Designing an antibody Fv against a Clostridium DUF3343 domain-containing protein

Target sequence: MDKYYILVFNNTHEAMKAESVCKSEKIKPTMMPTPSYITKSCGISLKVDEIQFKNVKELINNEKFTIKSIYLKDKTSYCEVSI

Starting design, numbered sequentially along each chain: VH: QVQLTESGPGLVAPSQSLSITCTVSGFSLSDFSVHWVRQPPGKGLEWLVVIETGGDTYYNSALKSRLSISKDNSKSQVFLKMNSLQTDDTAMYYCARWTLITYWGQGTTLTVSS VL: DIELTQSPATLSVTPGDSVSLSCRASQSIYSYLHWYQQKSHESPRLLIKYASTLESGIPSRFSGSGSGTDFTLSINSVETEDFGMYFCQQSYSYPRTFGGGTKLEIK

Folding the sequences together gives this model.
């Protein structure tokens, strides 16, 4: 029963910056196509495991990279989340 | 609701030190960075310093020898200190949270005068 | 340090006009440019983050565009409450820096 977070971006530069910053912090997010239920966004998203999300949230909150929105995926359900 | 409130001495003599406190509510200092910005009367905004969630700090290049910042997460307080004040340090001093939704305090006025 | 140059310094308009404010960076900051409004005796208010993203609660007549070194804040049909100072600010690198501001005033 794995939960994960989807980081959604406005453009490819944001996605690439986010991946680069995460890798430099020893975090390995998974690049994925943006799910079809998420509209008006870059077609590239990053999947972040629940365990790693606290560390990713800290990077966002310290302005190391930016995102458009975050979704929590839990089995068949999803919702946009605030941090 | 998120709120930041600055508290400082108001009037300070030249060559003395500034010590101002930013008290935050509605969020944890372990989760968000806090910035300090000042604005001299009738002039633009000048970024001073940030303290990040883990305690890392970055300073305005011209002022770094006179600035220090610290925080107490359990008291929800951020402390700004500036040494060797001169009259051109007279300004409104703001603390702010810039991540995601941006919040500014109302500011506190510092006057440096004999 | 990254220098931000705002132009014009003052922009005089009649309510209902549409206007554009310019901010230029001394080097590429990609989309790490933010726009603030400041009215007399108030704290700055964030309008646009990351060049083009409208901050929550900001009217849709405000919009932002640009990337790299050239950025624009647009106000469609200026209202009387929009008069005041506008600042750009970059978050690409430390130290953070602000532009010198543009005053939007009634003609």
């Amino acid at each position: 029963m794995d939960k994960y977070y989807i980081l959604v971006f406005n453009n490819t530069h944001e996605a690439m910056k986010a991946e680069s910053v995460c890798k430099s912090e020893k975090i390995k997010p998974t690049m994925m196509p943006t799910p079809s239920y998420i509209t008006k966004s870059c077609g590239i998203s990053l999947k972040v495991d629940e365990i790693q999300f606290k560390n990713v949230k800290e990077l966002i909150n310290n302005e190391k990279f930016t995102i458009k929105s975050i979704y929590l995926k839990d089995k068949t359900s999803y919702c946009e989340v605030s941090i | 609701q998120v709120q930041l409130t600055e508290s400082g001495p108001g009037l300070v003599a030249p060559s003395q030190s500034l010590s101002i406190t930013c008290t935050v509510s509605g969020f944890s200092l372990s989760d968000f960075s806090v910035h300090w910005v000042r604005q001299p009367p009738g002039k633009g905004l000048e970024w001073l310093v940030v303290i990040e969630t883990g305690g890392d700090t970055y300073y305005n290049s011209a002022l770094k020898s006179r600035l220090s910042i610290s925080k107490d997460n359990s008291k929800s307080q951020v402390f700004l200190k500036m040494n060797s004040l001169q009259t051109d340090d007279t300004a409104m001093y703001y603390c702010a949270r810039w991540t995601l939704i941006t919040y500014w305090g109302q500011g506190t006025t510092l006057t440096v005068s004999s | 340090d990254i220098e931000l140059t705002q132009s014009p310094a003052t922009l005089s308009v009649t309510p209902g006009d549409s206007v554009s404010l310019s901010c230029r960076a001394s080097q590429s900051i990609y989309s790490y440019l933010h726009w603030y409004q400041q009215k007399s005796h108030e704290s700055p208010r964030l309008l646009i983050k990351y060049a083009s993203t409208l901050e929550s609660g900001i009217p849709s007549r405000f919009s932002g565009s640009g990337s790299g070194t050239d950025f624009t804040l647009s106000i469609n049909s200026v209202e009387t409450e929009d008069f005041g100072m506008y600042f750009c600010q970059q978050s690409y690198s430390y130290p953070r820096t602000f532009g010198g501001g543009t005053k939007l005033e009634i003609k």

Every structure and outcome here comes from a computer model, and nothing is measured in the lab.

Round 1. The edit is E to W at VH position 52, in CDR-H2. Versus the starting design, it is predicted to bind worse. E52 rests against target N62 and forms a salt bridge with target K64, whereas the variant cannot be placed reliably. Tryptophan is bulky and uncharged, so it probably suits this lysine poorly.

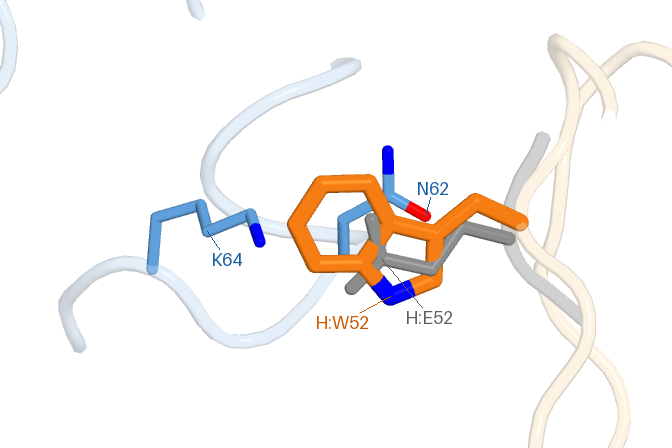
E to W at VH 52, overlaid on the earlier design's pose near target N62 and K64, with the old side chain gray, the new one orange and target residues blue. In every panel, a dashed line is a polar contact in that particular model; the text counts only contacts that most of the models share.

Round 2. Next comes Y to F at VL position 50, in CDR-L2. This variant is predicted to be the weaker binder. Y50 lies against target T66, and removing just its hydroxyl leaves the complex uncertain. That hydroxyl has no hydrogen bond to the target, so the contacts do not explain the loss.

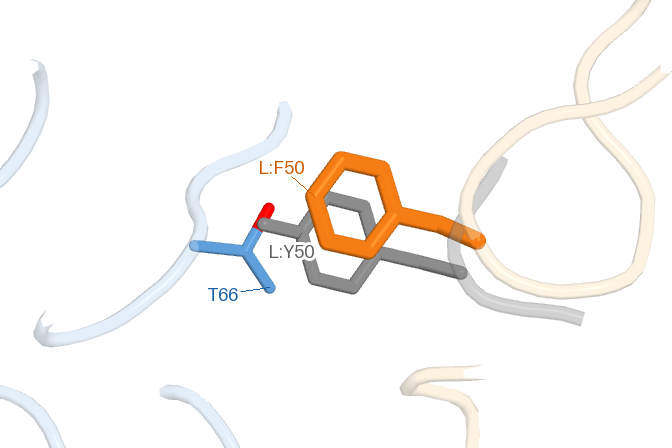
Y to F at VL 50, beside target T66.

Round 3. Per the model, T to V at VH position 53, in CDR-H2, probably impairs recognition of the target. T53 hydrogen-bonds to target E58 and N62, and also holds N62 through packing and a backbone hydrogen bond. With valine, no dependable pose emerges. The two side chains have nearly the same shape, which points to the hydroxyl as the important part.

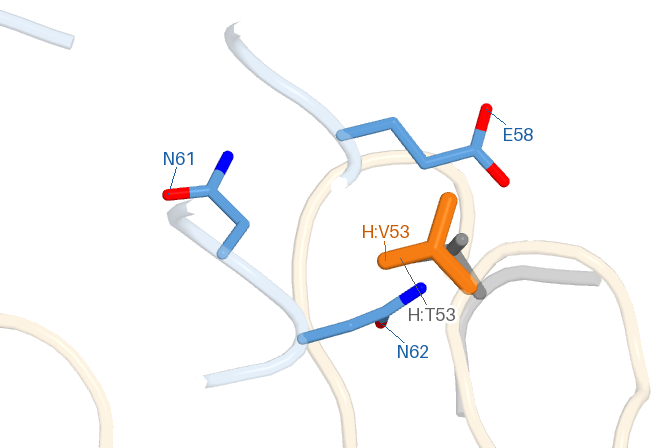
T to V at VH 53, with target E58, N61 and N62.

Round 4. Y to W at VH position 58, in CDR-H2, is predicted to bind about equally well. Both rings only graze target K64, suggesting that this position lies at the margin. Elsewhere, VL Y32 gains packing against target T66, without evident benefit. The starting design remains the best design so far.

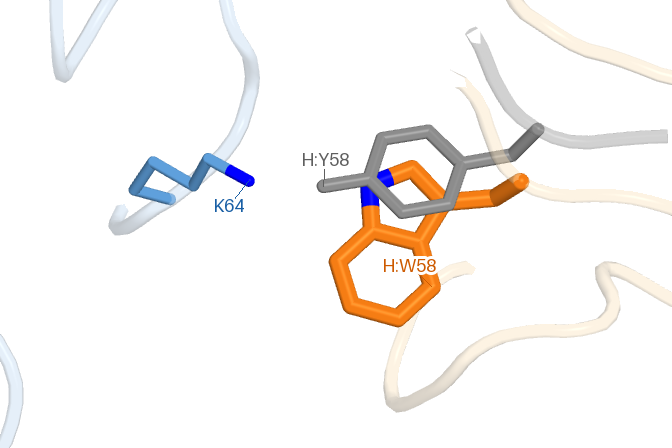
Y to W at VH 58, near target K64.

Round 5. The variant with Y to R at VL position 30, in CDR-L1, is expected to be the weaker binder. Y30 leans on target H13, while the arginine variant has no convincing placement. A flat ring may cover the histidine better than a flexible, charged chain does.

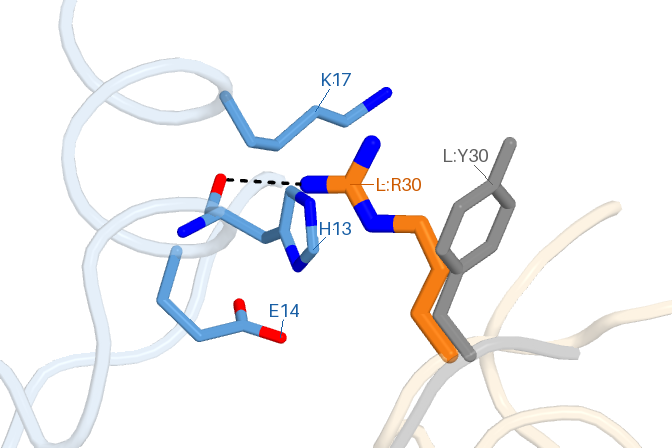
Y to R at VL 30, with target H13, E14 and K17.

Round 6. In the model, F to I at VH position 32, in CDR-H1, probably enhances recognition. F32 packs against target N61, but I32 makes no lasting contact. Meanwhile, VH L100 gains packing against target I67 and VH T99 loses its packing against N61. The benefit may therefore be indirect, with CDR-H3 settling into a better hydrophobic fit. This becomes the best design so far.

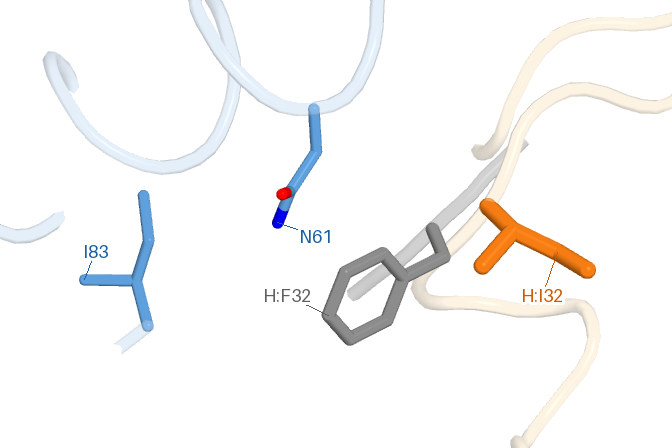
F to I at VH 32, near target N61 and I83.

Round 7. Versus the best design so far, R to G at VL position 96, in CDR-L3, is predicted to bind worse. R96 forms a salt bridge with target E63, and with glycine the model cannot settle on a pose. Removing the side chain probably leaves that acid without a countercharge.

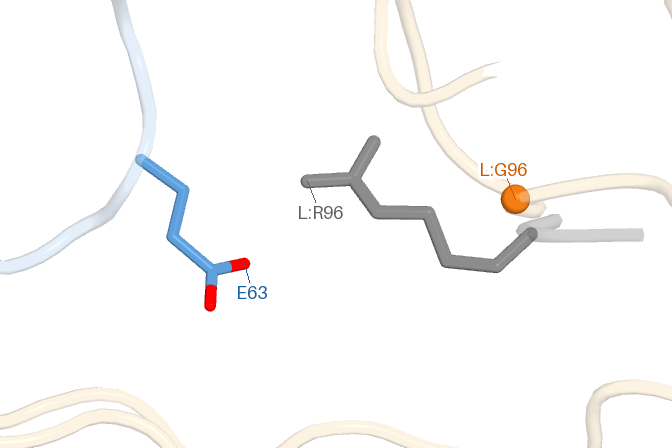
R to G at VL 96, facing target E63.

Round 8. The variant with E to L at VH position 52 is predicted to be a far weaker binder. The glutamate's contacts with target N62 and K64 give way to an unreliable complex. Leucine is much closer to glutamate in size than tryptophan is, so the missing negative charge is the likelier common cause.

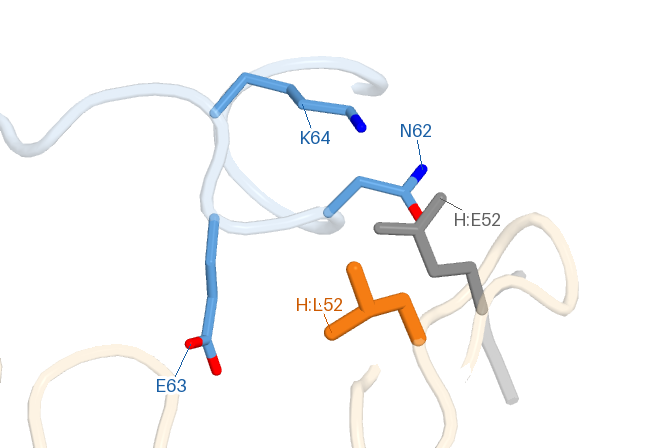
E to L at VH 52, with target N62, E63 and K64.

Round 9. According to the model, R to Y at VL position 96 greatly impairs recognition. Again, no trustworthy arrangement replaces the one with the salt bridge to target E63. Tyrosine offers bulk and a hydrogen-bond donor, but these apparently cannot stand in for a positive charge.

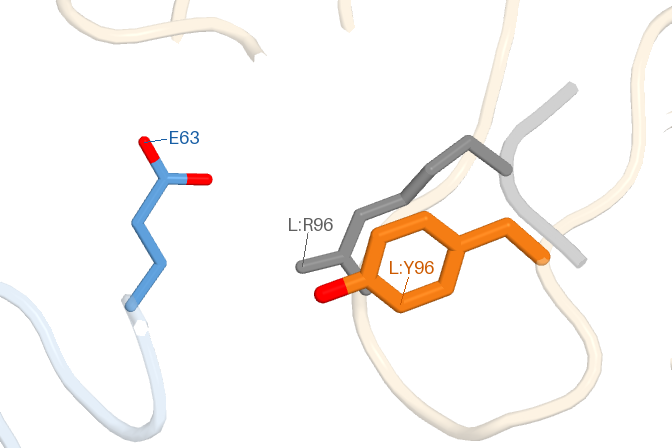
R to Y at VL 96, beside target E63.

Round 10. Y to S at VH position 58 is expected to bind about as well as the best design so far. The faint contact with target K64 disappears, and VH T99 regains its packing against target N61. Since neither enlarging nor shrinking this side chain matters, it probably contributes little. Y58 stays.

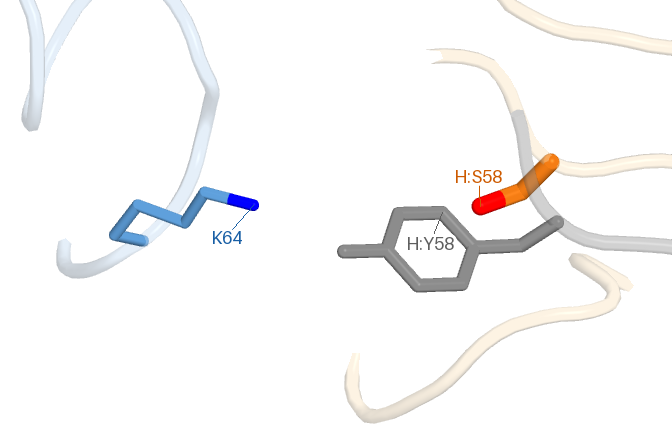
Y to S at VH 58, near target K64.

Round 11. The variant with G to R at VH position 54, in CDR-H2, is predicted to be the stronger binder. Glycine makes no regular contact, whereas arginine lies along target E58 and forms a salt bridge with it. VH T53 now also packs against E58, and VH R97 gains a hydrogen bond to target N61. Pairing the acid with a long, positive side chain plausibly drives the gain. The best design so far now carries VH I32 and R54.

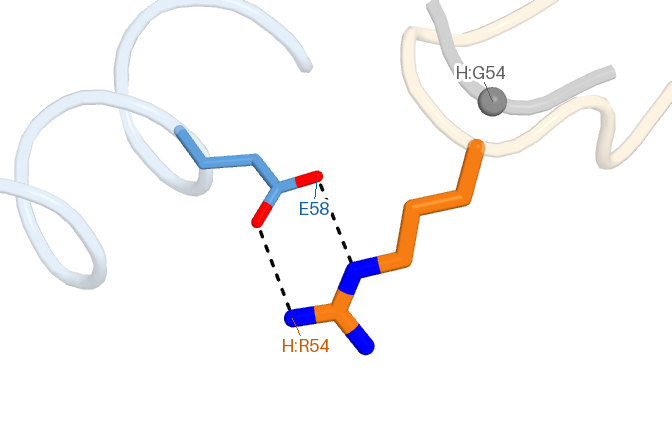
G to R at VH 54, facing target E58.

Round 12. Per the model, R to F at VL position 96 severely impairs recognition. Phenylalanine cannot pair with target E63 as arginine does, and the pose is left unresolved. Tiny, polar aromatic and nonpolar aromatic replacements all fare poorly, which argues that charge is what matters here.

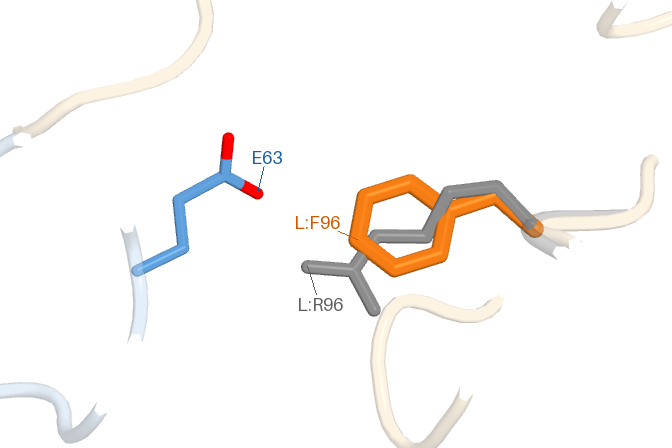
R to F at VL 96, overlaid on the earlier design's pose near target E63.

Round 13. R to Y at VH position 54 is predicted to bind far worse. Arginine packs and pairs with target E58, but the tyrosine variant finds no credible placement. Losing the salt bridge may be only part of the reason: glycine lacks it too, yet allows a defined complex. The rigid ring may also fit badly.

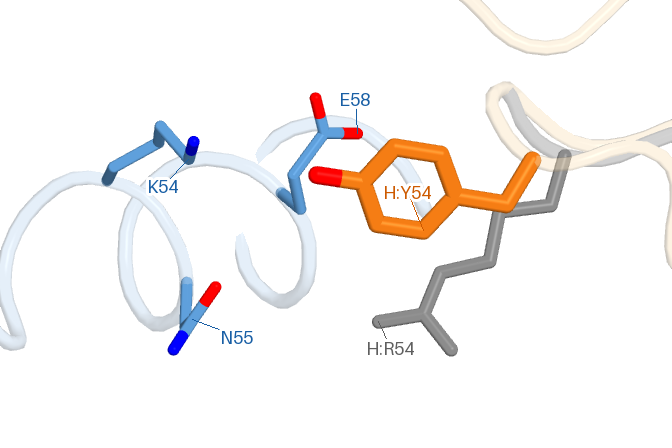
R to Y at VH 54, with target K54, N55 and E58.

Round 14. The variant with T to A at VH position 53 is expected to be a much weaker binder. T53 both hydrogen-bonds to and packs against target E58 and N62, and with alanine the complex becomes doubtful. Like valine, alanine lacks the hydroxyl, and it probably sacrifices packing as well.

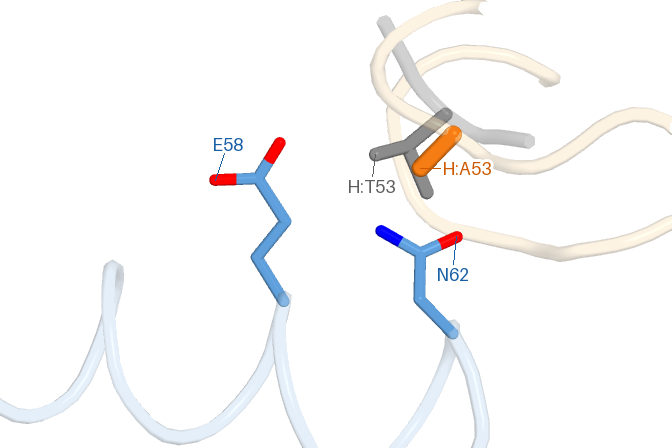
T to A at VH 53, beside target E58 and N62.

Round 15. In the model, T to S at VH position 99, in CDR-H3, probably enhances recognition. At this stage T99 only brushes target I60 and N61. Serine hydrogen-bonds to the backbone of I60, and both packs against and hydrogen-bonds to N61. Dropping the methyl group may let the hydroxyl approach more closely. S99 joins the best design so far.

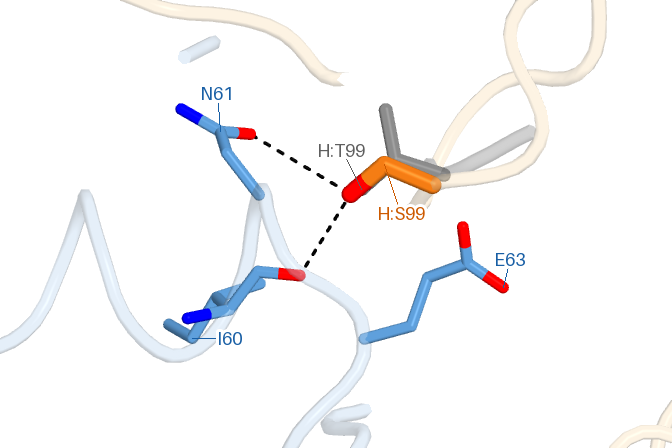
T to S at VH 99, with target I60, N61 and E63.

Round 16. Versus the best design so far, Y to G at VL position 50 is predicted to bind better. The packing against target T66 goes, and glycine makes only glancing contact with target E14. Extra room might help the light chain settle, but the contacts do not explain why glycine helps here while phenylalanine hurts in the starting design. G50 is carried forward.

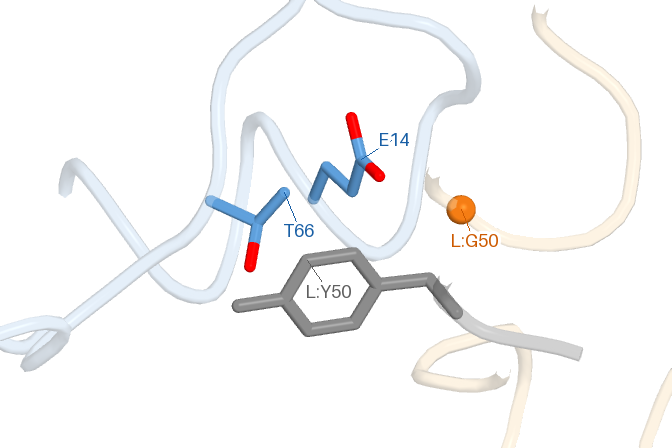
Y to G at VL 50, near target E14 and T66.

Round 17. The variant with I to Y at VH position 32 is predicted to be the stronger binder. Where isoleucine has no stable contact, tyrosine packs against target N61 and I83 and hydrogen-bonds to the backbone of I83. VH S33 gains a backbone-to-backbone hydrogen bond with N61, while VH R97 loses its hydrogen bonds to N61 and the I83 backbone. A ring with a polar tip seems to suit this spot, offering a bond that neither phenylalanine nor isoleucine can. Y32 is kept.

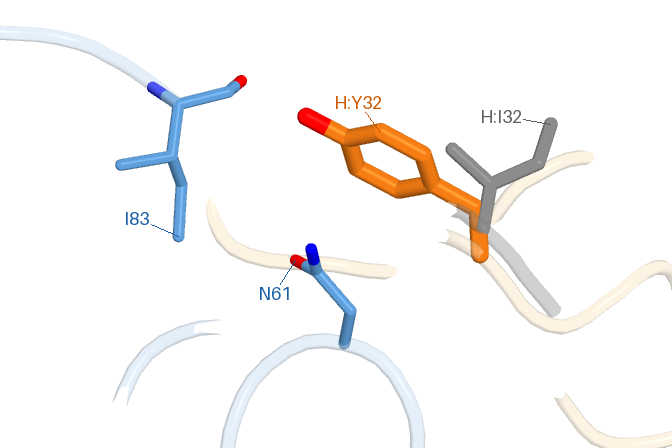
I to Y at VH 32, beside target N61 and I83.

The best design overall combines VH Y32, R54 and S99 with VL G50. It is predicted to bind far better than the starting design, and its interface is modelled with confidence.

Final design: VH: QVQLTESGPGLVAPSQSLSITCTVSGFSLSDYSVHWVRQPPGKGLEWLVVIETRGDTYYNSALKSRLSISKDNSKSQVFLKMNSLQTDDTAMYYCARWSLITYWGQGTTLTVSS VL: DIELTQSPATLSVTPGDSVSLSCRASQSIYSYLHWYQQKSHESPRLLIKGASTLESGIPSRFSGSGSGTDFTLSINSVETEDFGMYFCQQSYSYPRTFGGGTKLEIK

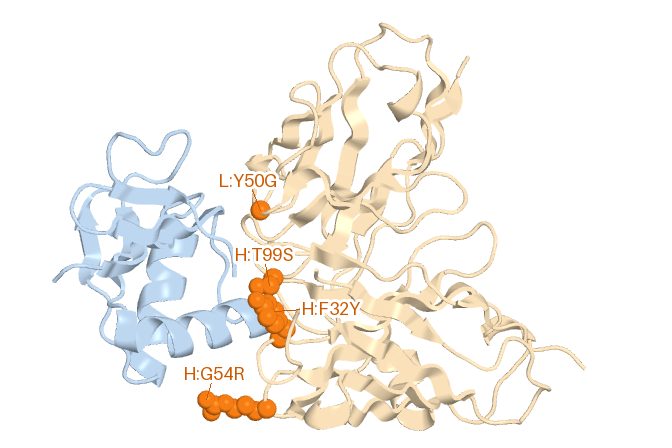
The whole final complex, with the target pale blue, the binder pale orange and side chains that differ from the start as orange spheres.

The predictions favor a binder that matches the charges along the target's stretch from E58 to K64. That means arginine at VH 54 for target E58, glutamate at VH 52 for target K64, and arginine at VL 96 for target E63, which VH H35 also hydrogen-bonds. They favor hydroxyls around the intervening asparagines: threonine at VH 53 for target E58 and N62, serine at VH 99 for target N61, and tyrosine at VH 32 spanning target N61 and I83.

Packing completes the modelled interface. VH L100, though never varied, meets target I67, I70 and I83, and tyrosines at VL 30 and 32 cover target H13. Glycine is the preferred residue among those tried at VL 50, while VH 58 tolerates large and small side chains. The predictions argue against neutral replacements for the salt-bridging residues, removing the hydroxyl at VH 53, arginine at VL 30 and phenylalanine at VL 50.